Biochemist: One leucine near the end of a target helix sits amid a cluster of binder side chains. It belongs to cytoplasmic arginine–tRNA ligase from Pseudocrenilabrinae, possibly a single domain of the enzyme.

The target sequence is: MLNINQRLQEVFGEAIRASCPELDNPPLSIAPSQQGKFGDYQCNSAMSMSQMLKAKGIKMNPREIAEKIITNLPDNELVQKTEVAGPFINIYLQKTFVSKQLSNLLINGVQPPPLPSKKK

The starting minibinder, of 82 residues, is: SNSSASQRILASIADGLEQYLEGVDRELAEEVRRAREAIRRSRTLSAALEILAEVLEVLRRELDRETREKLGEIIEEVPKNQ

Computed backbone of the complex, before any changes:
């Protein structure tokens, strides 16, 4: 209903493509965190991206890739902050934004529009 | 670092809705109570969000707009108390 995972995929997918344009279909791996100390969601795409880049003769370790992804995150209201933990990105949602979306769902039943893309 | 904190916020939202609804519609209050308990047992924020969103759709269909707006105020206030 709120499509939080899909919105995160849109935001991180843009950042992932911008970070490693050498990759044709970079993996988009975002899942709810299994423990609260790892944020609300976790992105683990950097590990697979590192392996794909190595296959193309480009050496970039997963932590370096994770840092590039964060640098290229487009403007958005959903993510409060991120934290690189080895090859993983821990994602913390903006809770007031989430509660506002829940309020709007109750009152209007309308899902918000897609997050705007970062311009070049 | 605090999926449990996020789930506590969602459970607190459900609790506030339940308390308000006990004076409006006890059957809907009971549906919210069941959702609050399921939220507390859920393992991820995503699961808790789905549970809450589902009960909010029931409330949207069953309640008039004035009541929904009052419940919306409750929803938006809870995270501000963090």

Structural biologist: That leucine is target L106. The binder's third and fourth helices lie against it and nearby L102, while the binder's N-terminal end reaches target G36 and D40. All structures and binding changes here are a model's predictions, not observations.

Biochemist: The starting design is the current lead, and every replacement is in the binder. What about L to V at position 49 with R to F at position 68?

Structural biologist: L49, in helix 3, rests on target L102. R68, in helix 4, lies against target L106 and I107 and hydrogen-bonds to their backbone. The pair is computed to be strongly unfavorable. No reliable binding arrangement emerges. Valine may reach too short, or the rigid ring may fit poorly, but the trial cannot separate them.

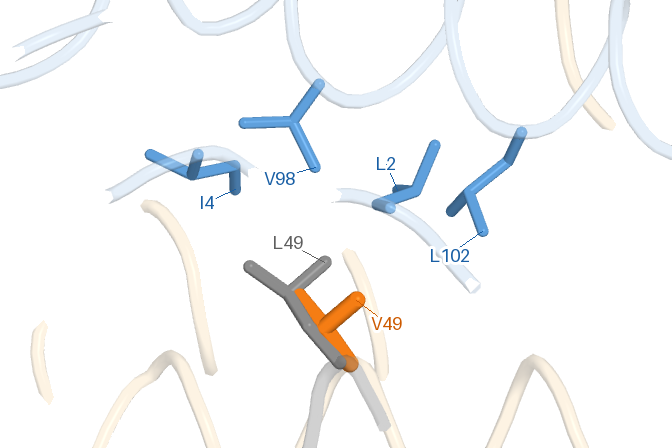
L to V at position 49 near target L2, I4, V98 and L102, with the old side chain gray, the new one orange and target residues blue. Throughout, dashed lines are the polar contacts of just the one model drawn; the description keeps to bonds found in a majority of the models.

Biochemist: And R to K at position 60 with R to Y at position 68?

Structural biologist: R60, in helix 3, touches target L106 and G109, and R68 holds the backbone of L106 and I107. This is predicted to diminish binding sharply. Again the binder has no trustworthy placement. Both trials put an aromatic ring at 68, which makes it a suspect, though neither isolates it.

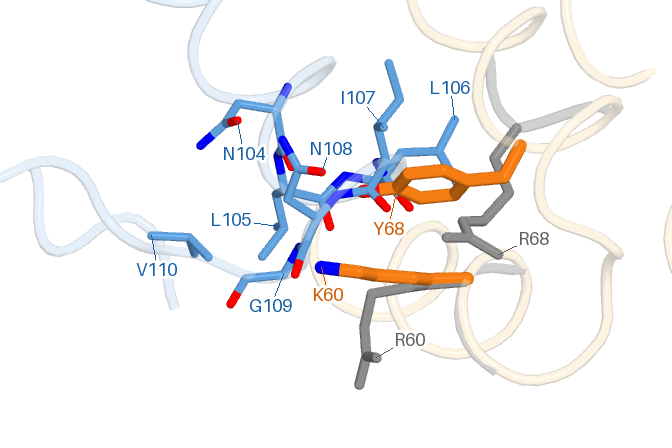
R to K at position 60 and R to Y at position 68, laid onto the earlier pose beside target L106, I107 and G109.

Biochemist: What of N to W at position 2 with E to D at position 57?

Structural biologist: N2, in the opening loop, makes a backbone-to-backbone hydrogen bond with target G36. E57, in helix 3, grazes target L105. The change is predicted to be neutral. Neither new residue keeps a steady contact, while binder L45 picks up target L93. The old contacts appear peripheral.

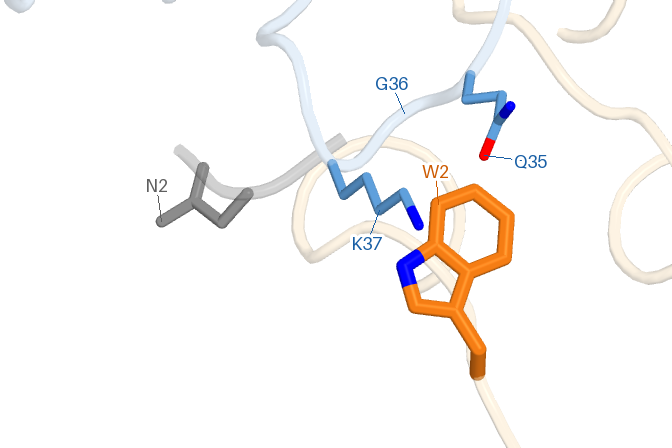
N to W at position 2 near target Q35, G36 and K37, with the old binder laid onto the new pose.

Biochemist: Next is L to R at position 56 with R to N at position 60.

Structural biologist: L56, in helix 3, nestles against target L102 and L106, with R60 also on L106. The pair is predicted to be severely damaging. R56 still meets both leucines, plus L105, and N60 hydrogen-bonds to the L106 backbone, but binder N2 and T44 lose target G36 and P32. Pushing a charge among leucines is the likely cost, although N60 may contribute.

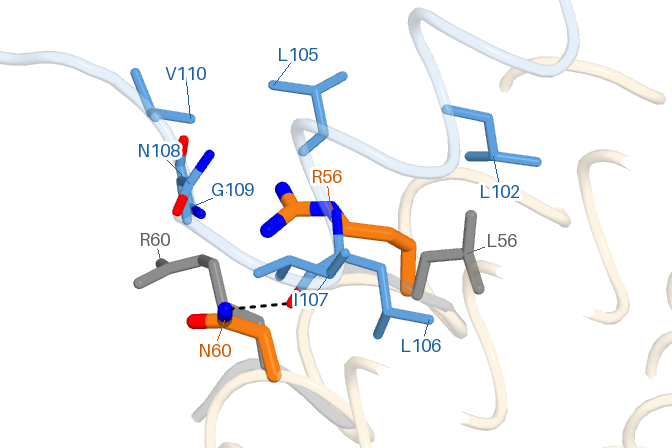
L to R at position 56 and R to N at position 60 beside target L102, L105 and L106.

Biochemist: How about S to T at position 1 with L to F at position 71?

Structural biologist: S1 has no lasting contact, and L71, in helix 4, leans on target L106. These replacements are predicted to be tolerated, with no real gain. T1 stays free and F71 keeps the L106 contact, so a larger nonpolar group seems to serve equally well.

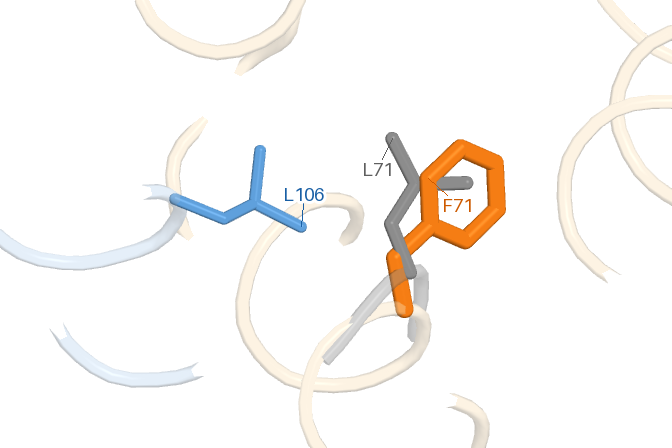
L to F at position 71 beside target L106.

Biochemist: And L to I at position 52 with E to L at position 69?

Structural biologist: L52, in helix 3, sits on target L102, and E69, in helix 4, on target I107. The result is predicted to be neutral. Both contacts persist, though binder R65 loses its hydrogen bond to target N108 and R68 stops resting on I107. Isoleucine plausibly supplies much the same nonpolar surface as leucine.

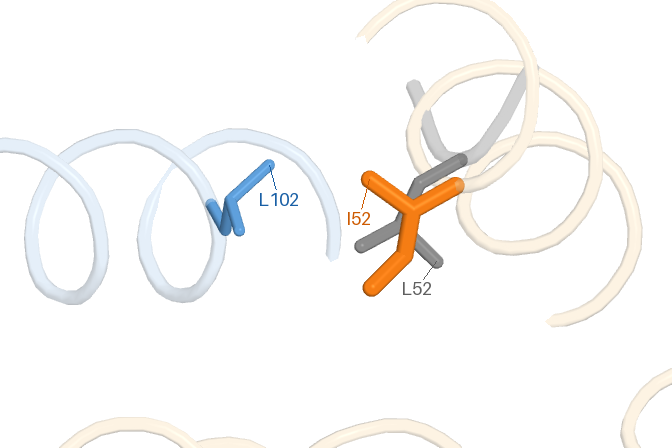
L to I at position 52 beside target L102.

Biochemist: What happens with E to D at position 57 and R to A at position 68?

Structural biologist: E57 brushes target L105, and R68 hydrogen-bonds to the backbone of target L106 and I107. Predicted binding is essentially unchanged. D57 loses touch, A68 only skims those two residues, and the R65 bond to target N108 disappears. The arginine therefore looks dispensable. If position 68 caused the earlier losses, ring bulk is a likelier reason than missing hydrogen bonds.

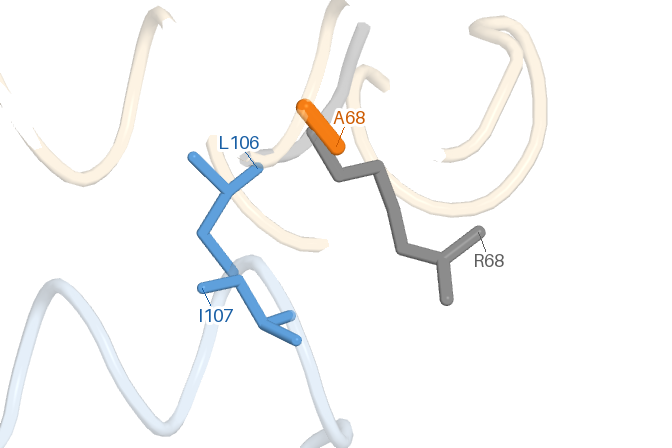
R to A at position 68 beside target L106 and I107.

Biochemist: Then S to A at position 4 with L to H at position 71?

Structural biologist: S4, in the opening loop, lightly touches target G36, while L71 rests against target L106. This is predicted to be highly deleterious. No dependable complex is modelled. Since phenylalanine fits at 71, histidine's polarity is a likelier problem than its size, but A4 cannot be excluded.

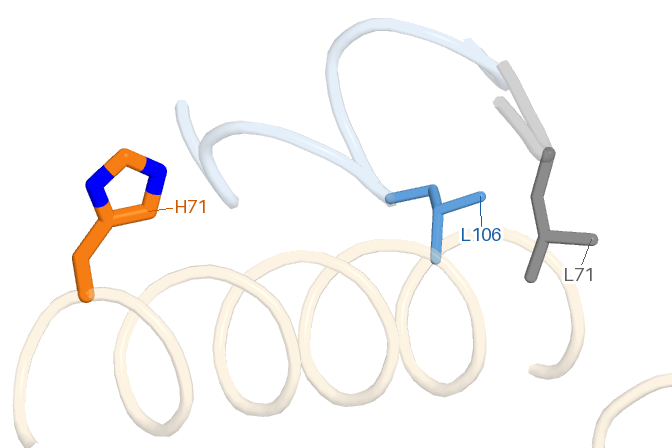
L to H at position 71, laid onto the earlier pose beside target L106.

Biochemist: What about R to I at position 65 with E to D at position 69?

Structural biologist: Both are in helix 4, where R65 hydrogen-bonds to target N108 and E69 lies on target I107. The pair is predicted to be tolerated, leaving the current lead in place. The new residues only graze I107, and R68 no longer rests on it. This edge of the interface apparently contributes little.

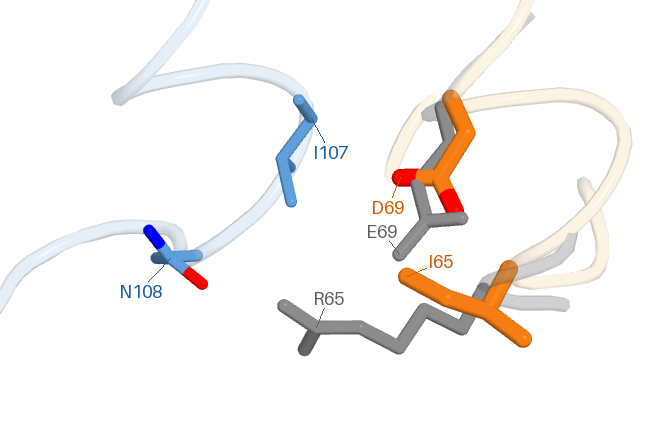
R to I at position 65 and E to D at position 69 near target I107 and N108.

Biochemist: And S to E at position 46 with E to R at position 62?

Structural biologist: Both are in helix 3. S46 touches target P32, and E62 has no steady partner on the target. The pair is predicted to be beneficial and becomes the current lead. E46 spans target P32 and Y41, binder L45 adds target L93, and R62 stays clear. Glutamate's longer reach to the strand residues may explain it, though the charge reversal at 62 could also matter.

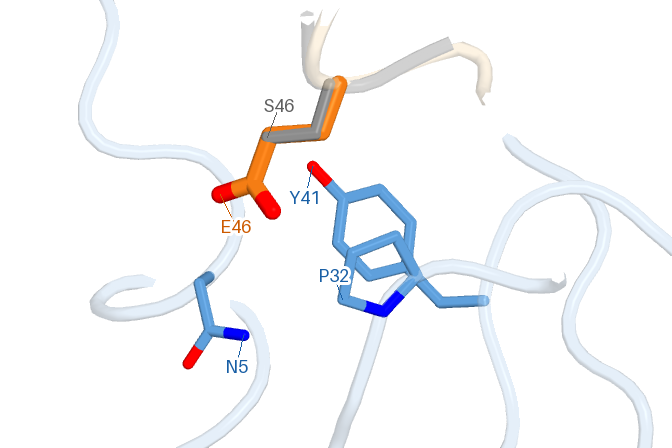
S to E at position 46 near target N5, P32 and Y41.

Biochemist: On that background, what does L to F at position 45 do?

Structural biologist: L45, in helix 3, lies against target D40 and L93. The replacement is predicted to boost binding and is carried forward. F45 keeps both contacts and adds target Y41 and V98. Binder E46 now hydrogen-bonds to Y41, and L49 reaches target L2. The gain belongs to this one replacement, probably because the broad ring fills a largely nonpolar hollow more completely.

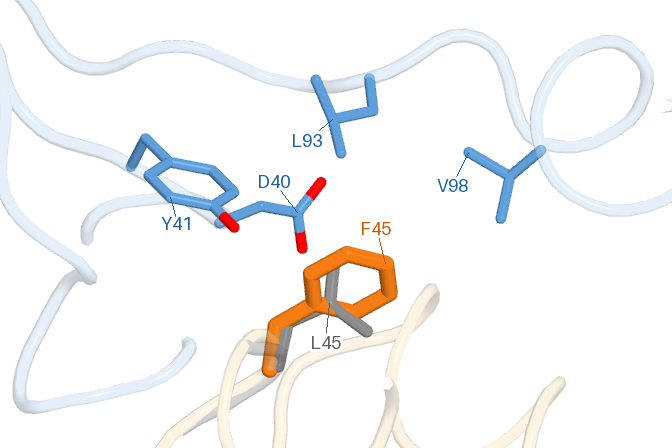
L to F at position 45 among target D40, Y41, L93 and V98.

Biochemist: And I to T at position 9?

Structural biologist: I9, in helix 1, lies along target K95. The replacement is predicted to be neutral. T9 keeps that contact, suggesting that a smaller, more polar branched residue is enough beside a flexible lysine.

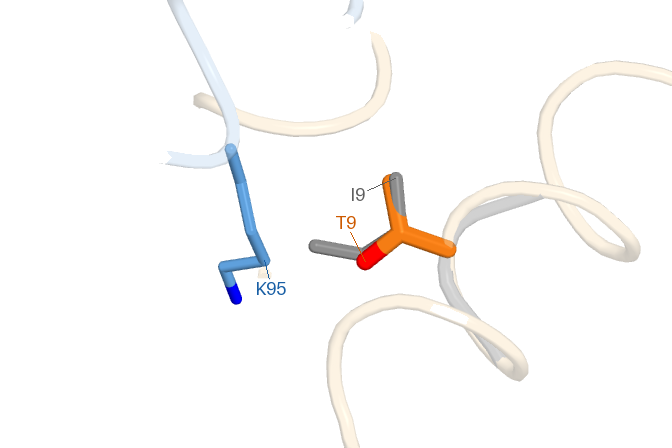
I to T at position 9 beside target K95.

Biochemist: What of L to M at position 49 with A to I at position 53?

Structural biologist: In helix 3, L49 now contacts target L2, I4 and L102, while A53 skims target M1 and L105. This is predicted to be tolerated, without improvement. M49 trades L2 for V98, and I53 settles on L105. The patch seems to accept another long nonpolar chain without rewarding extra bulk.

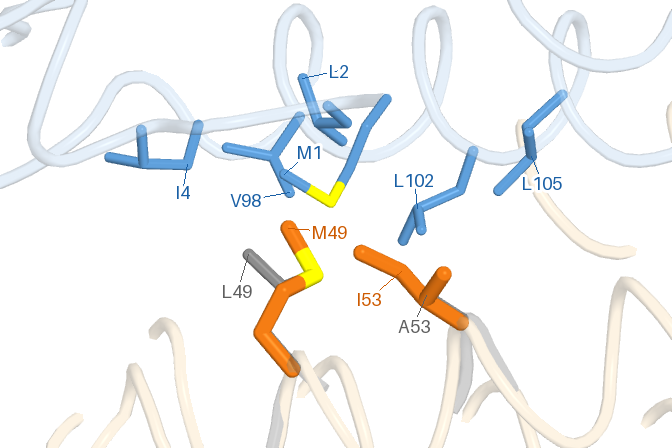
L to M at position 49 and A to I at position 53 near target L2, I4, V98, L102 and L105.

Biochemist: How about A to P at position 5 with S to G at position 6?

Structural biologist: At the start of helix 1, A5 grazes target K95 and S6 hydrogen-bonds to target D40. The pair is computed to be favorable and joins the current lead. P5 rests on target Y92, G6 bonds to D40 through its backbone, and binder S4 now lies against D40. Proline suits a helix's first turn, and glycine may let the backbone approach the carboxylate, but neither can be credited alone.

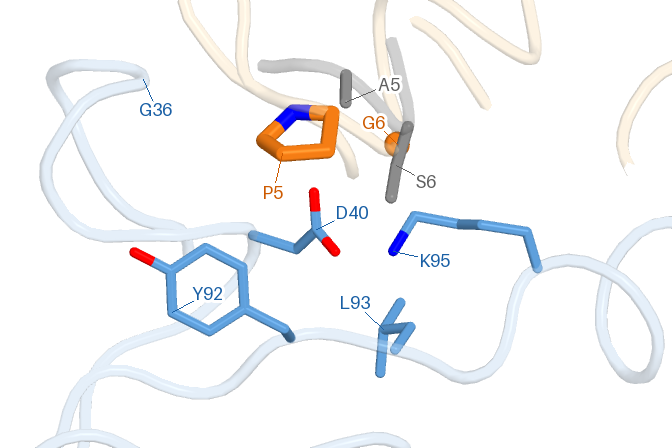
A to P at position 5 and S to G at position 6 near target D40, Y92 and K95.

Biochemist: And V to A at position 32 with R to A at position 36?

Structural biologist: Both lie in helix 2, with no steady target contact. The change is predicted to be neutral. The alanines also stay clear, presumably why little happens, although binder I75 loses touch with target L102.

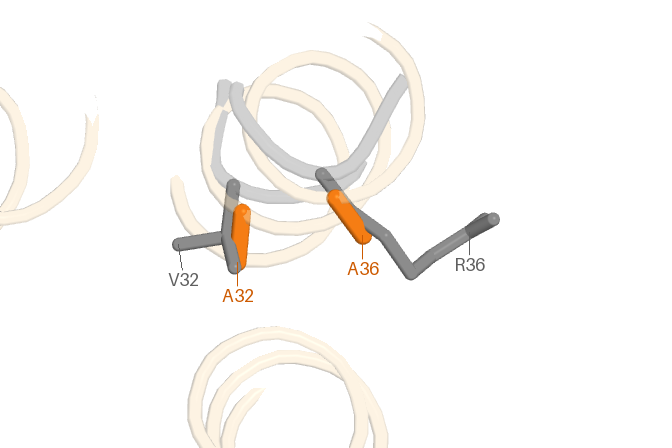
V to A at position 32 and R to A at position 36, with no target residue close enough to draw.

Biochemist: What about R to H at position 60?

Structural biologist: In the current lead, R60 rests on target L106. Histidine is predicted to be tolerated, with no clear gain, and is not kept. H60 hydrogen-bonds to the backbone of target L106, I107 and G109 and touches N108. Binder L59 gains L106, but R68 loses its bond to that backbone. The new bonds may simply replace others, whether to protein or water.

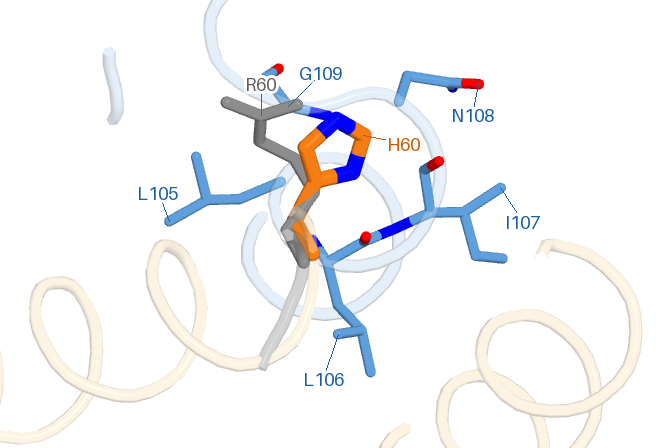
R to H at position 60 beside target L106, I107, N108 and G109.

Biochemist: Which design is best overall?

Structural biologist: The one carrying P5, G6, F45, E46 and R62. It is predicted to bind far better than the start, with a confidently modelled interface.

Its sequence is: SNSSPGQRILASIADGLEQYLEGVDRELAEEVRRAREAIRRSRTFEAALEILAEVLEVLRRRLDRETREKLGEIIEEVPKNQ

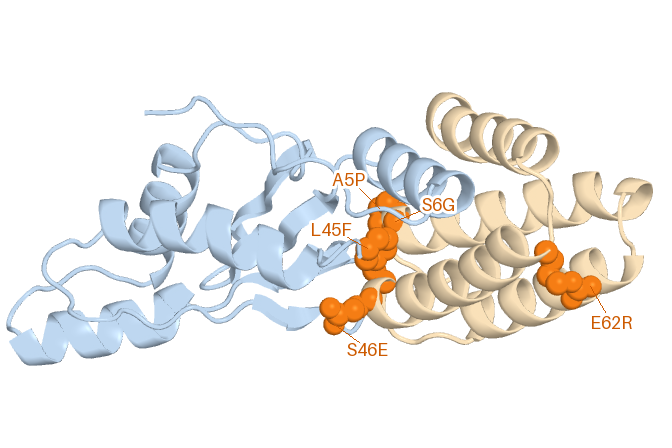
The whole final complex, with the target pale blue, the binder pale orange and side chains that differ from the start as orange spheres.

Biochemist: So what does this target want from a binder?

Structural biologist: The predictions favor nonpolar side chains at binder positions 49, 52, 56, 71 and 75, covering target L102 and L106. The gains come around the target's strands. Phenylalanine at 45 fits among D40, Y41, L93 and V98. Glutamate at 46 reaches P32 and Y41, though it arrives together with R62, and the proline–glycine pair at 5 and 6 meets Y92 and D40.

Positions 2, 9, 57, 65 and 69 look permissive, and extra hydrogen bonds from 60 bring no predicted gain. The predictions argue against charge at 56, a polar ring at 71 and aromatic rings at 68, and possibly against short valine at 49, though each warning rests on paired replacements.